A nanobody against a cytochrome b5 heme-binding domain protein

The starting design is a 121-residue nanobody that sits against loops, a short helix and a strand of its target, a cytochrome b5 heme-binding domain-containing protein from Rhabditida. Every structure and outcome here is a computed view of the interface, and none comes from a laboratory measurement.

Target sequence: MTNEKYFSIDEVNLHKYPDDIWLIKDGKVYNLTCYYKSHPGGDAMLKYAGKDISIVINNVVAHGFSREFIENKLSELYIGKIK

Starting design: QVQLQESGGGLVQPGGSLRLSCAASGRTDNTIFMSWFRQAPGKEREFVAVASRIDGSTFYADSVQGRFTVSRDDAKNTVYLQMNSLKPEDTAVYYCAIVRQLSPGRTRRYWGQGTQVTVSS

Co-folded model of the target and the binder:
């Protein structure tokens, strides 16, 4: 794992804007910025930007995103782990 | 290796207008967003507006919606912020930014140096 990137929670929290969105889930960090490159600010995921969604995953699903969609899309956007 | 040059700032009376420009040069390939932020003295930098290079869509902070318009001139690699109906609370240093996609899942934001906008009688 010599190329594995590690981020602090505070560092991830800086990426909370329509043009720069990261998320934490289960100790892993995801960069959603490219997922929103067409329609910045265009859905409810922006309210979770820069935050850990592990304990609120049911709220995310209730906003219209299936659990399978979230998990499959997030795997494509992985960039590292929380320290 | 990315240079962003803002211009158009200055002193203006309440109710007036200004147009900011930001020319991007250097390694600007794969830019997906061009955006504006601002920072008033003693406050954190805050989001103002973004334009997508992908589909041209825009998004604005609530505080500027309806008064500010972001636009682009792709031939000049330049983003603009038209600021109308200016208020004293719009006084800040305005920063241009671009976001580049460097690889799948990897992006980077680059900042300009800022331009001062002062709205005062």

Residues are numbered sequentially along each chain, with no antibody numbering scheme. The binder surrounds target Asp19: Ser35 hydrogen-bonds to it, Phe33, Phe37 and Val99 rest against it, and Arg109 forms salt bridges with both it and target Asp20. Framework residues Phe37 and Phe47 together cover target Tyr17 and Pro18. CDR2 lies along the target from Lys37 to Gly41, while CDR3 reaches target Asn31, Thr33 and Cys34. All mutations are in the binder. Each variant is made from and compared with the reference, the best design so far.

With arginine in place of both Asp55 and Ser57, and leucine in place of Phe59, the binder is predicted to engage the target far less tightly than the reference does. Asp55 normally touches target Ser38, and Phe59 covers target Pro18, Pro40, Gly41 and Leu46. The variant cannot be placed reliably. Extra positive charge near target Lys37 may be unwelcome, but the three effects cannot be separated.

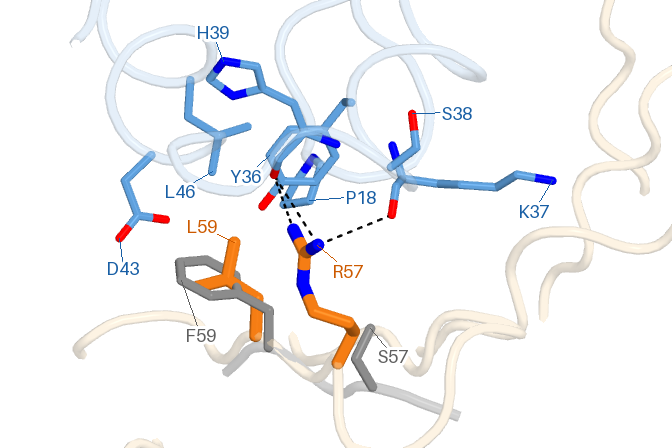
Leucine for Phe59 and arginine for Ser57 near target Pro18, Lys37 and Ser38, with old side chains gray, new ones orange and target residues blue. Dashes in these pictures mark polar contacts in a single prediction; some don't hold up in repeat predictions, and the text doesn't count them.

Carrying tryptophan in place of Asp55, the binder is expected to bind worse than the reference. Position 55 leaves target Ser38 for Cys34 and Lys37. Binder Ile32 gains target Thr33 but loses Lys37, and binder Phe33 loses target Lys37 and Pro40, suggesting that the large ring displaces useful packing.

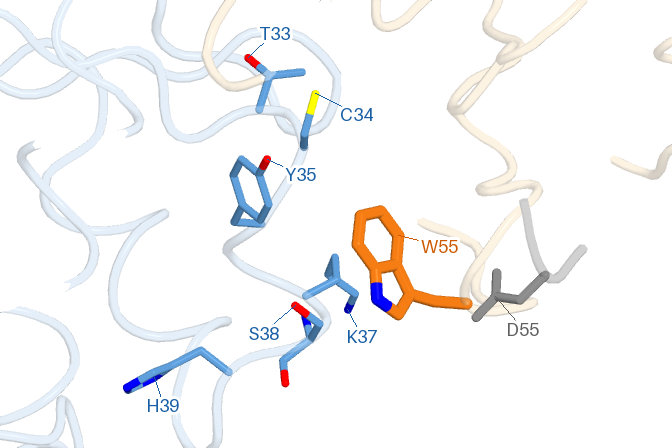
Tryptophan for Asp55 near target Cys34, Lys37 and Ser38.

The variant with tyrosine in place of Arg109 is modelled as a severely compromised binder. No dependable binding geometry emerges. A neutral ring cannot reproduce the salt bridges to target Asp19 and Asp20, which probably explains the loss.

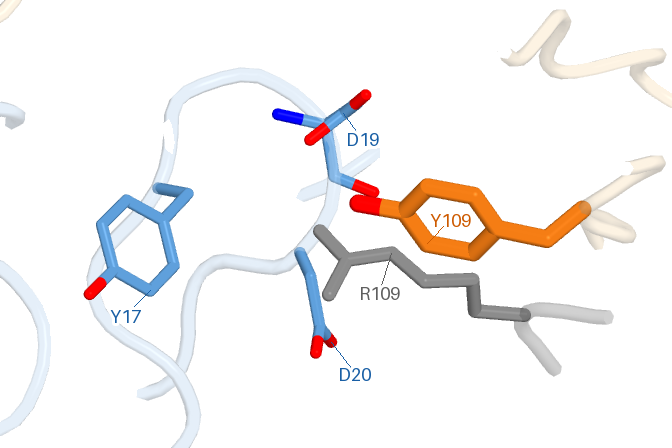
Tyrosine for Arg109 near target Tyr17, Asp19 and Asp20.

With aspartate in place of Phe33, the computed interaction is weakened. The ring spans target Asp19, Thr33, Lys37 and Pro40, whereas aspartate touches Asp19 and forms a salt bridge with Lys37. The binder shifts and trades several other contacts. The new bridge apparently cannot repay the lost packing and the placement of one acid beside another.

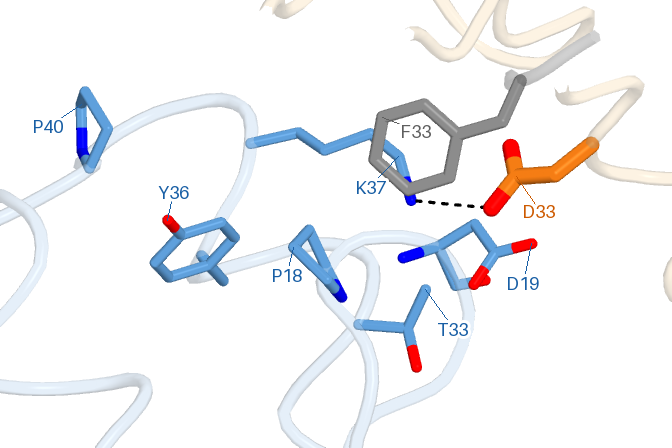
Aspartate for Phe33 near target Asp19, Thr33, Lys37 and Pro40.

With leucine in place of Phe33, tyrosine in place of Val50 and asparagine in place of Ile54, predicted binding is greatly impaired. Between them, the original side chains give target Lys37 and Pro40 a nonpolar surface to rest on. The variant has no clear position on the target, and no single mutation can be blamed.

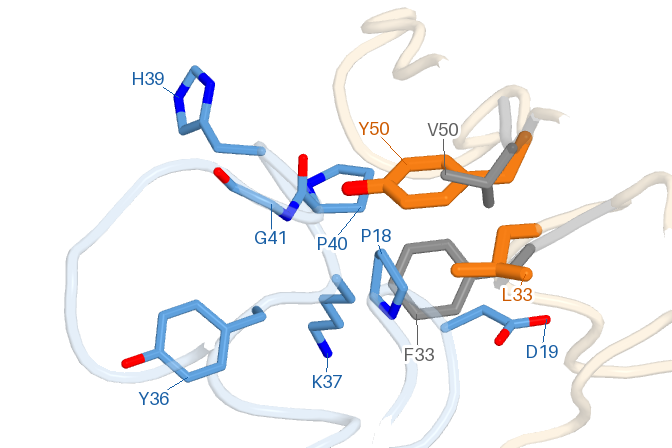
Leucine for Phe33 and tyrosine for Val50, overlaid on the reference pose near target Asp19, Lys37 and Pro40.

Asparagine in place of Phe59 is roughly neutral for predicted affinity. It keeps target Pro18, gives up Pro40, Gly41 and Leu46, and hydrogen-bonds to target Lys37, as binder Ser57 now does too. Binder Val50 moves from target Pro40 to Pro18. The polar gains seem to balance the lost packing, and the mutation is not kept.

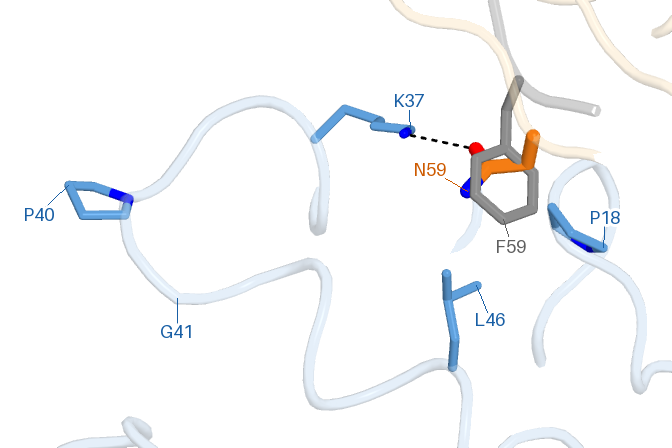
Asparagine for Phe59 near target Pro18, Lys37 and Pro40.

The binder bearing threonine in place of Arg109 is predicted to hold the target far less tightly than the reference does. It has no trustworthy pose. A small neutral residue thus fares like the large one, pointing to the charge pairing with target Asp19 and Asp20 as the likely need.

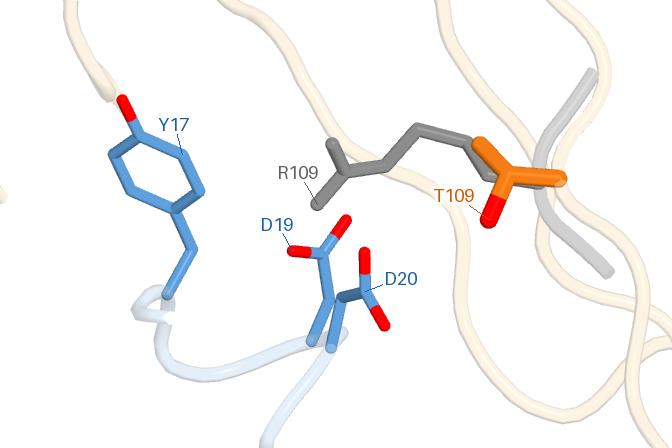
Threonine for Arg109, overlaid on the reference pose near target Asp19 and Asp20.

Carrying valine in place of Gly105, the binder is expected to bind better than the reference. Glycine only grazes target Asn31 and Ile79. Valine settles against target Leu77 and Ile79, and its backbone hydrogen-bonds to Asn31. Covering this hydrophobic patch plausibly gives CDR3 another foothold. This variant becomes the reference.

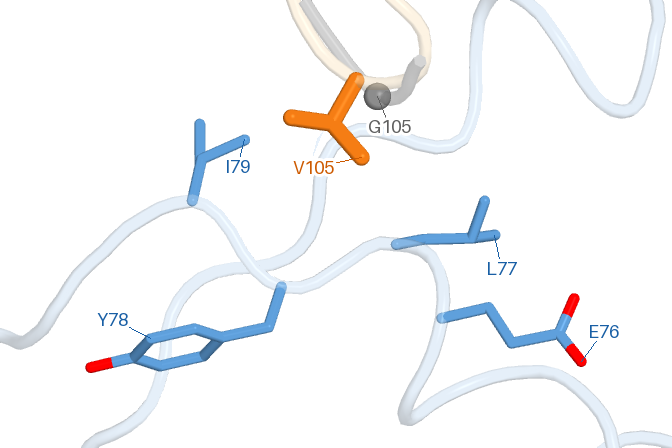
Valine for Gly105 near target Leu77 and Ile79.

The variant with isoleucine in place of Ser52, tyrosine in place of Ser57 and glutamate in place of Val105 is modelled as a much poorer binder. Its placement is uncertain. In the reference, the serines hydrogen-bond to the target backbone at Lys37 and Ser38. Losing those bonds could contribute, as could putting a charge against target Leu77 and Ile79.

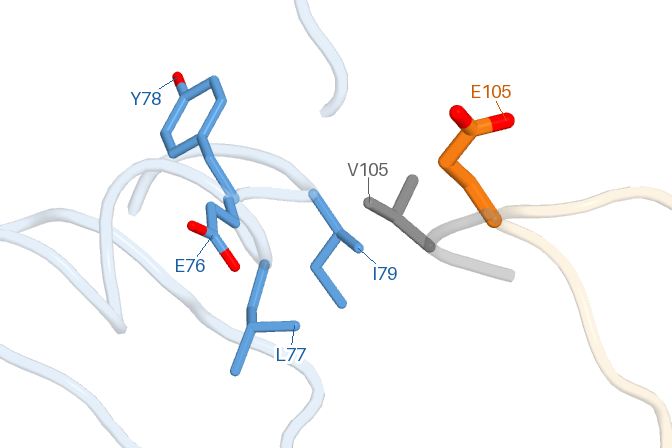
Glutamate for Val105 near target Glu76, Leu77 and Ile79.

With proline in place of Val50, methionine in place of Ser52 and histidine in place of Arg109, the computed interaction is greatly weakened. No reliable complex is found. The first two original residues touch target Pro40, and the third pairs with the target's aspartates. Mostly neutral histidine fits the earlier losses at 109, though its share is unknown.

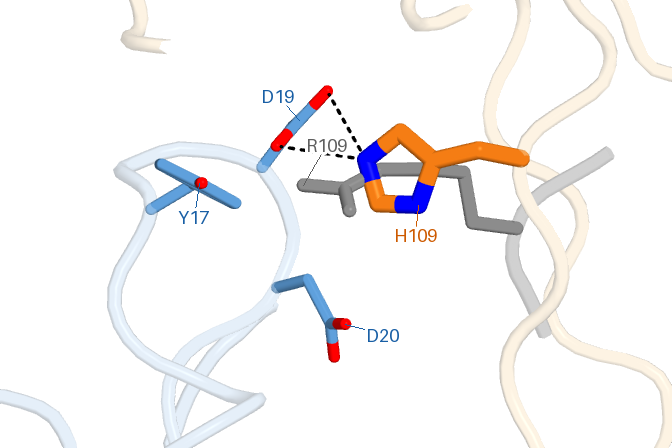
Histidine for Arg109 near target Tyr17, Asp19 and Asp20.

With glycine in place of Asp55, predicted binding is essentially unchanged. The contact with target Ser38 disappears, while binder Ile32 picks up target Cys34. The aspartate seems dispensable, so the earlier tryptophan penalty more likely comes from bulk. The reference keeps Asp55.

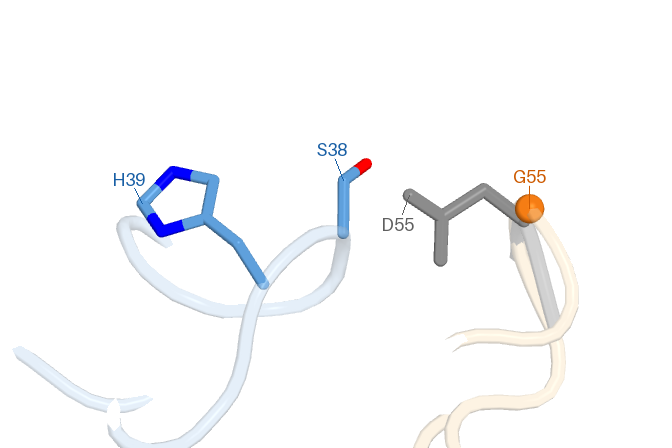
Glycine for Asp55 near target Ser38 and His39.

Leucine in place of Asp55, methionine in place of Pro104 and tyrosine in place of Thr107 together sharply reduce predicted affinity. The new contacts cannot be assigned. Asp55 appears to matter little and Pro104 only brushes target Cys34, so suspicion falls on replacing Thr107, which hydrogen-bonds to target Asn31 and rests on Thr33.

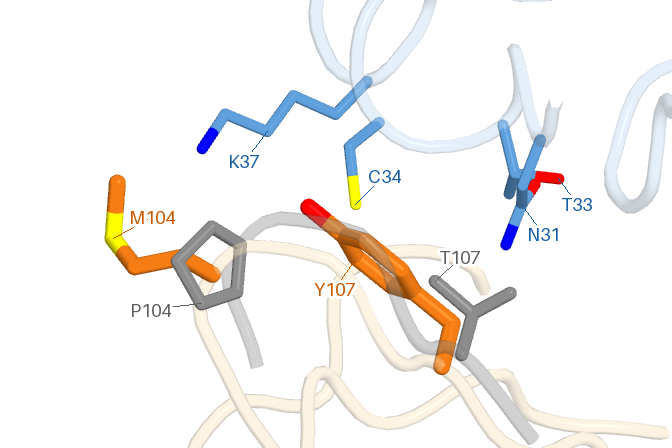
Tyrosine for Thr107 and methionine for Pro104, overlaid on the reference pose near target Asn31, Thr33 and Cys34.

The binder bearing glutamine in place of Thr107 is predicted to engage the target far less tightly than the reference does. This mutation alone leaves it without a credible pose. Glutamine can also form hydrogen bonds, so threonine's compact shape probably matters beside target Asn31 and Thr33.

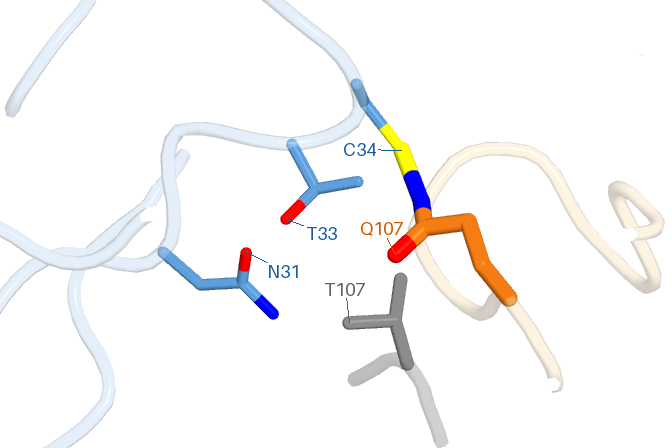
Glutamine for Thr107 near target Asn31, Thr33 and Cys34.

Carrying glutamate in place of Ser35, the binder is expected to bind far worse than the reference. No settled arrangement is found. Serine offers target Asp19 a hydrogen bond, whereas a longer, negative side chain would probably crowd and repel it.

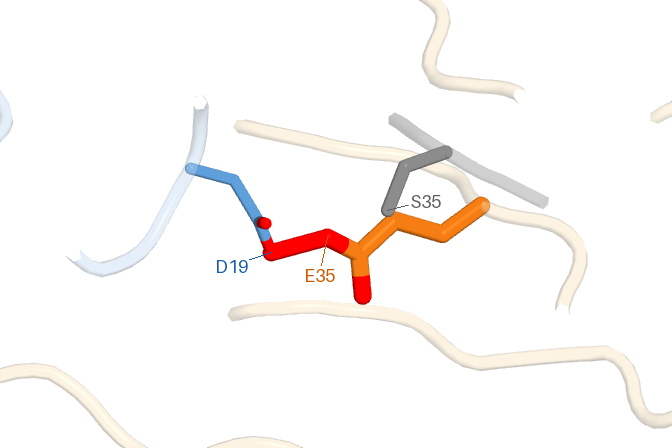
Glutamate for Ser35 near target Asp19.

The variant with asparagine in place of Phe59, lysine in place of Gln101 and phenylalanine in place of Pro104 is modelled as an improved binder. Asn59 again trades broad packing for a hydrogen bond to target Lys37, which binder Ser52 now leans against. Lys101 keeps target Cys34 but lacks glutamine's hydrogen bond to Lys37. Phe104 spreads over target Cys34, Tyr35 and Leu77, plausibly extending the hydrophobic contact beside binder Val105. This comparison cannot divide the credit, and all three mutations enter the reference.

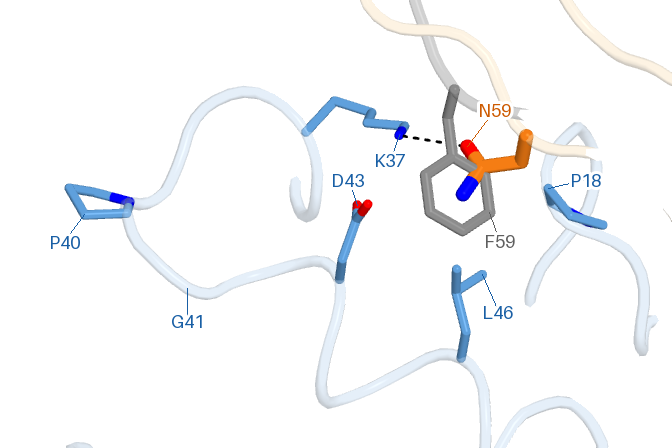
Asparagine for Phe59 near target Pro18, Lys37, Pro40 and Leu46.

With phenylalanine back in place of Asn59, the computed interaction is greatly weakened. The ring touches target Pro18 and Leu46 without regaining Pro40 or Gly41, and target Lys37 loses both the hydrogen bond and its packing with binder Ser52. Asn59 stays. Since the two residues are about equal in the starting design, its value appears to depend on the altered CDR3.

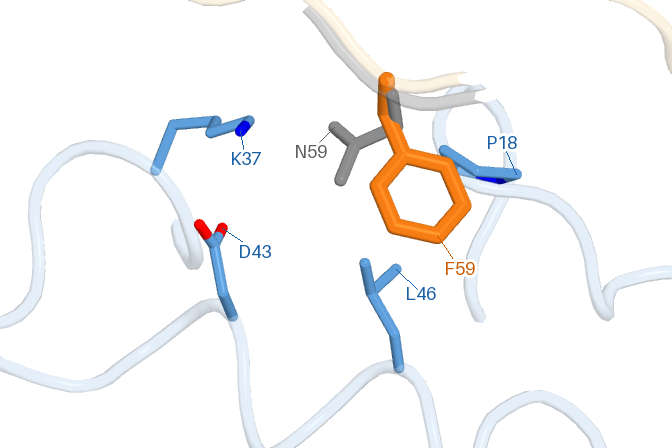
Phenylalanine for Asn59 near target Pro18, Lys37 and Leu46.

The best design overall has asparagine in place of Phe59, lysine in place of Gln101, phenylalanine in place of Pro104 and valine in place of Gly105. It is predicted to bind far better than the start, with a confidently modelled interface.

Final design: QVQLQESGGGLVQPGGSLRLSCAASGRTDNTIFMSWFRQAPGKEREFVAVASRIDGSTNYADSVQGRFTVSRDDAKNTVYLQMNSLKPEDTAVYYCAIVRKLSFVRTRRYWGQGTQVTVSS

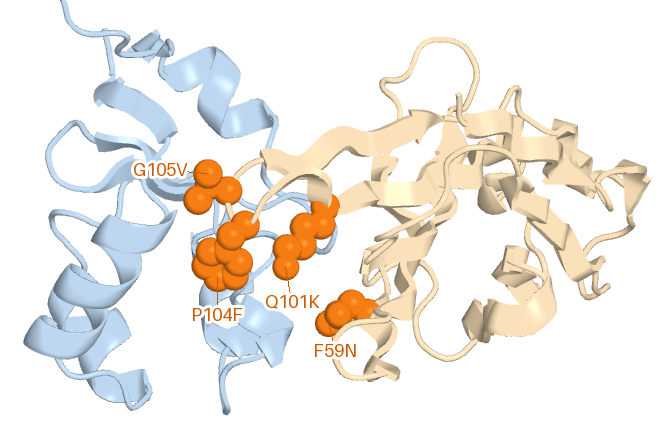
The final complex, with the target pale blue, the binder pale orange and side chains that differ from the start as orange spheres.

The predictions favor a binder that meets target Asp19 and Asp20 with a positive arginine at 109, supported at Asp19 by a small hydrogen-bond donor at 35 and an aromatic ring at 33. They favor a compact threonine at 107 against target Asn31 and Thr33, and a hydrophobic residue at 105, probably joined by an aromatic one at 104, over the patch around target Leu77. With that CDR3, asparagine is preferred at 59, where it bonds to target Lys37. They disfavor acids near target Asp19, neutral residues at 109, longer side chains at 107 and a bulky ring at 55, a position that can do without a side chain altogether.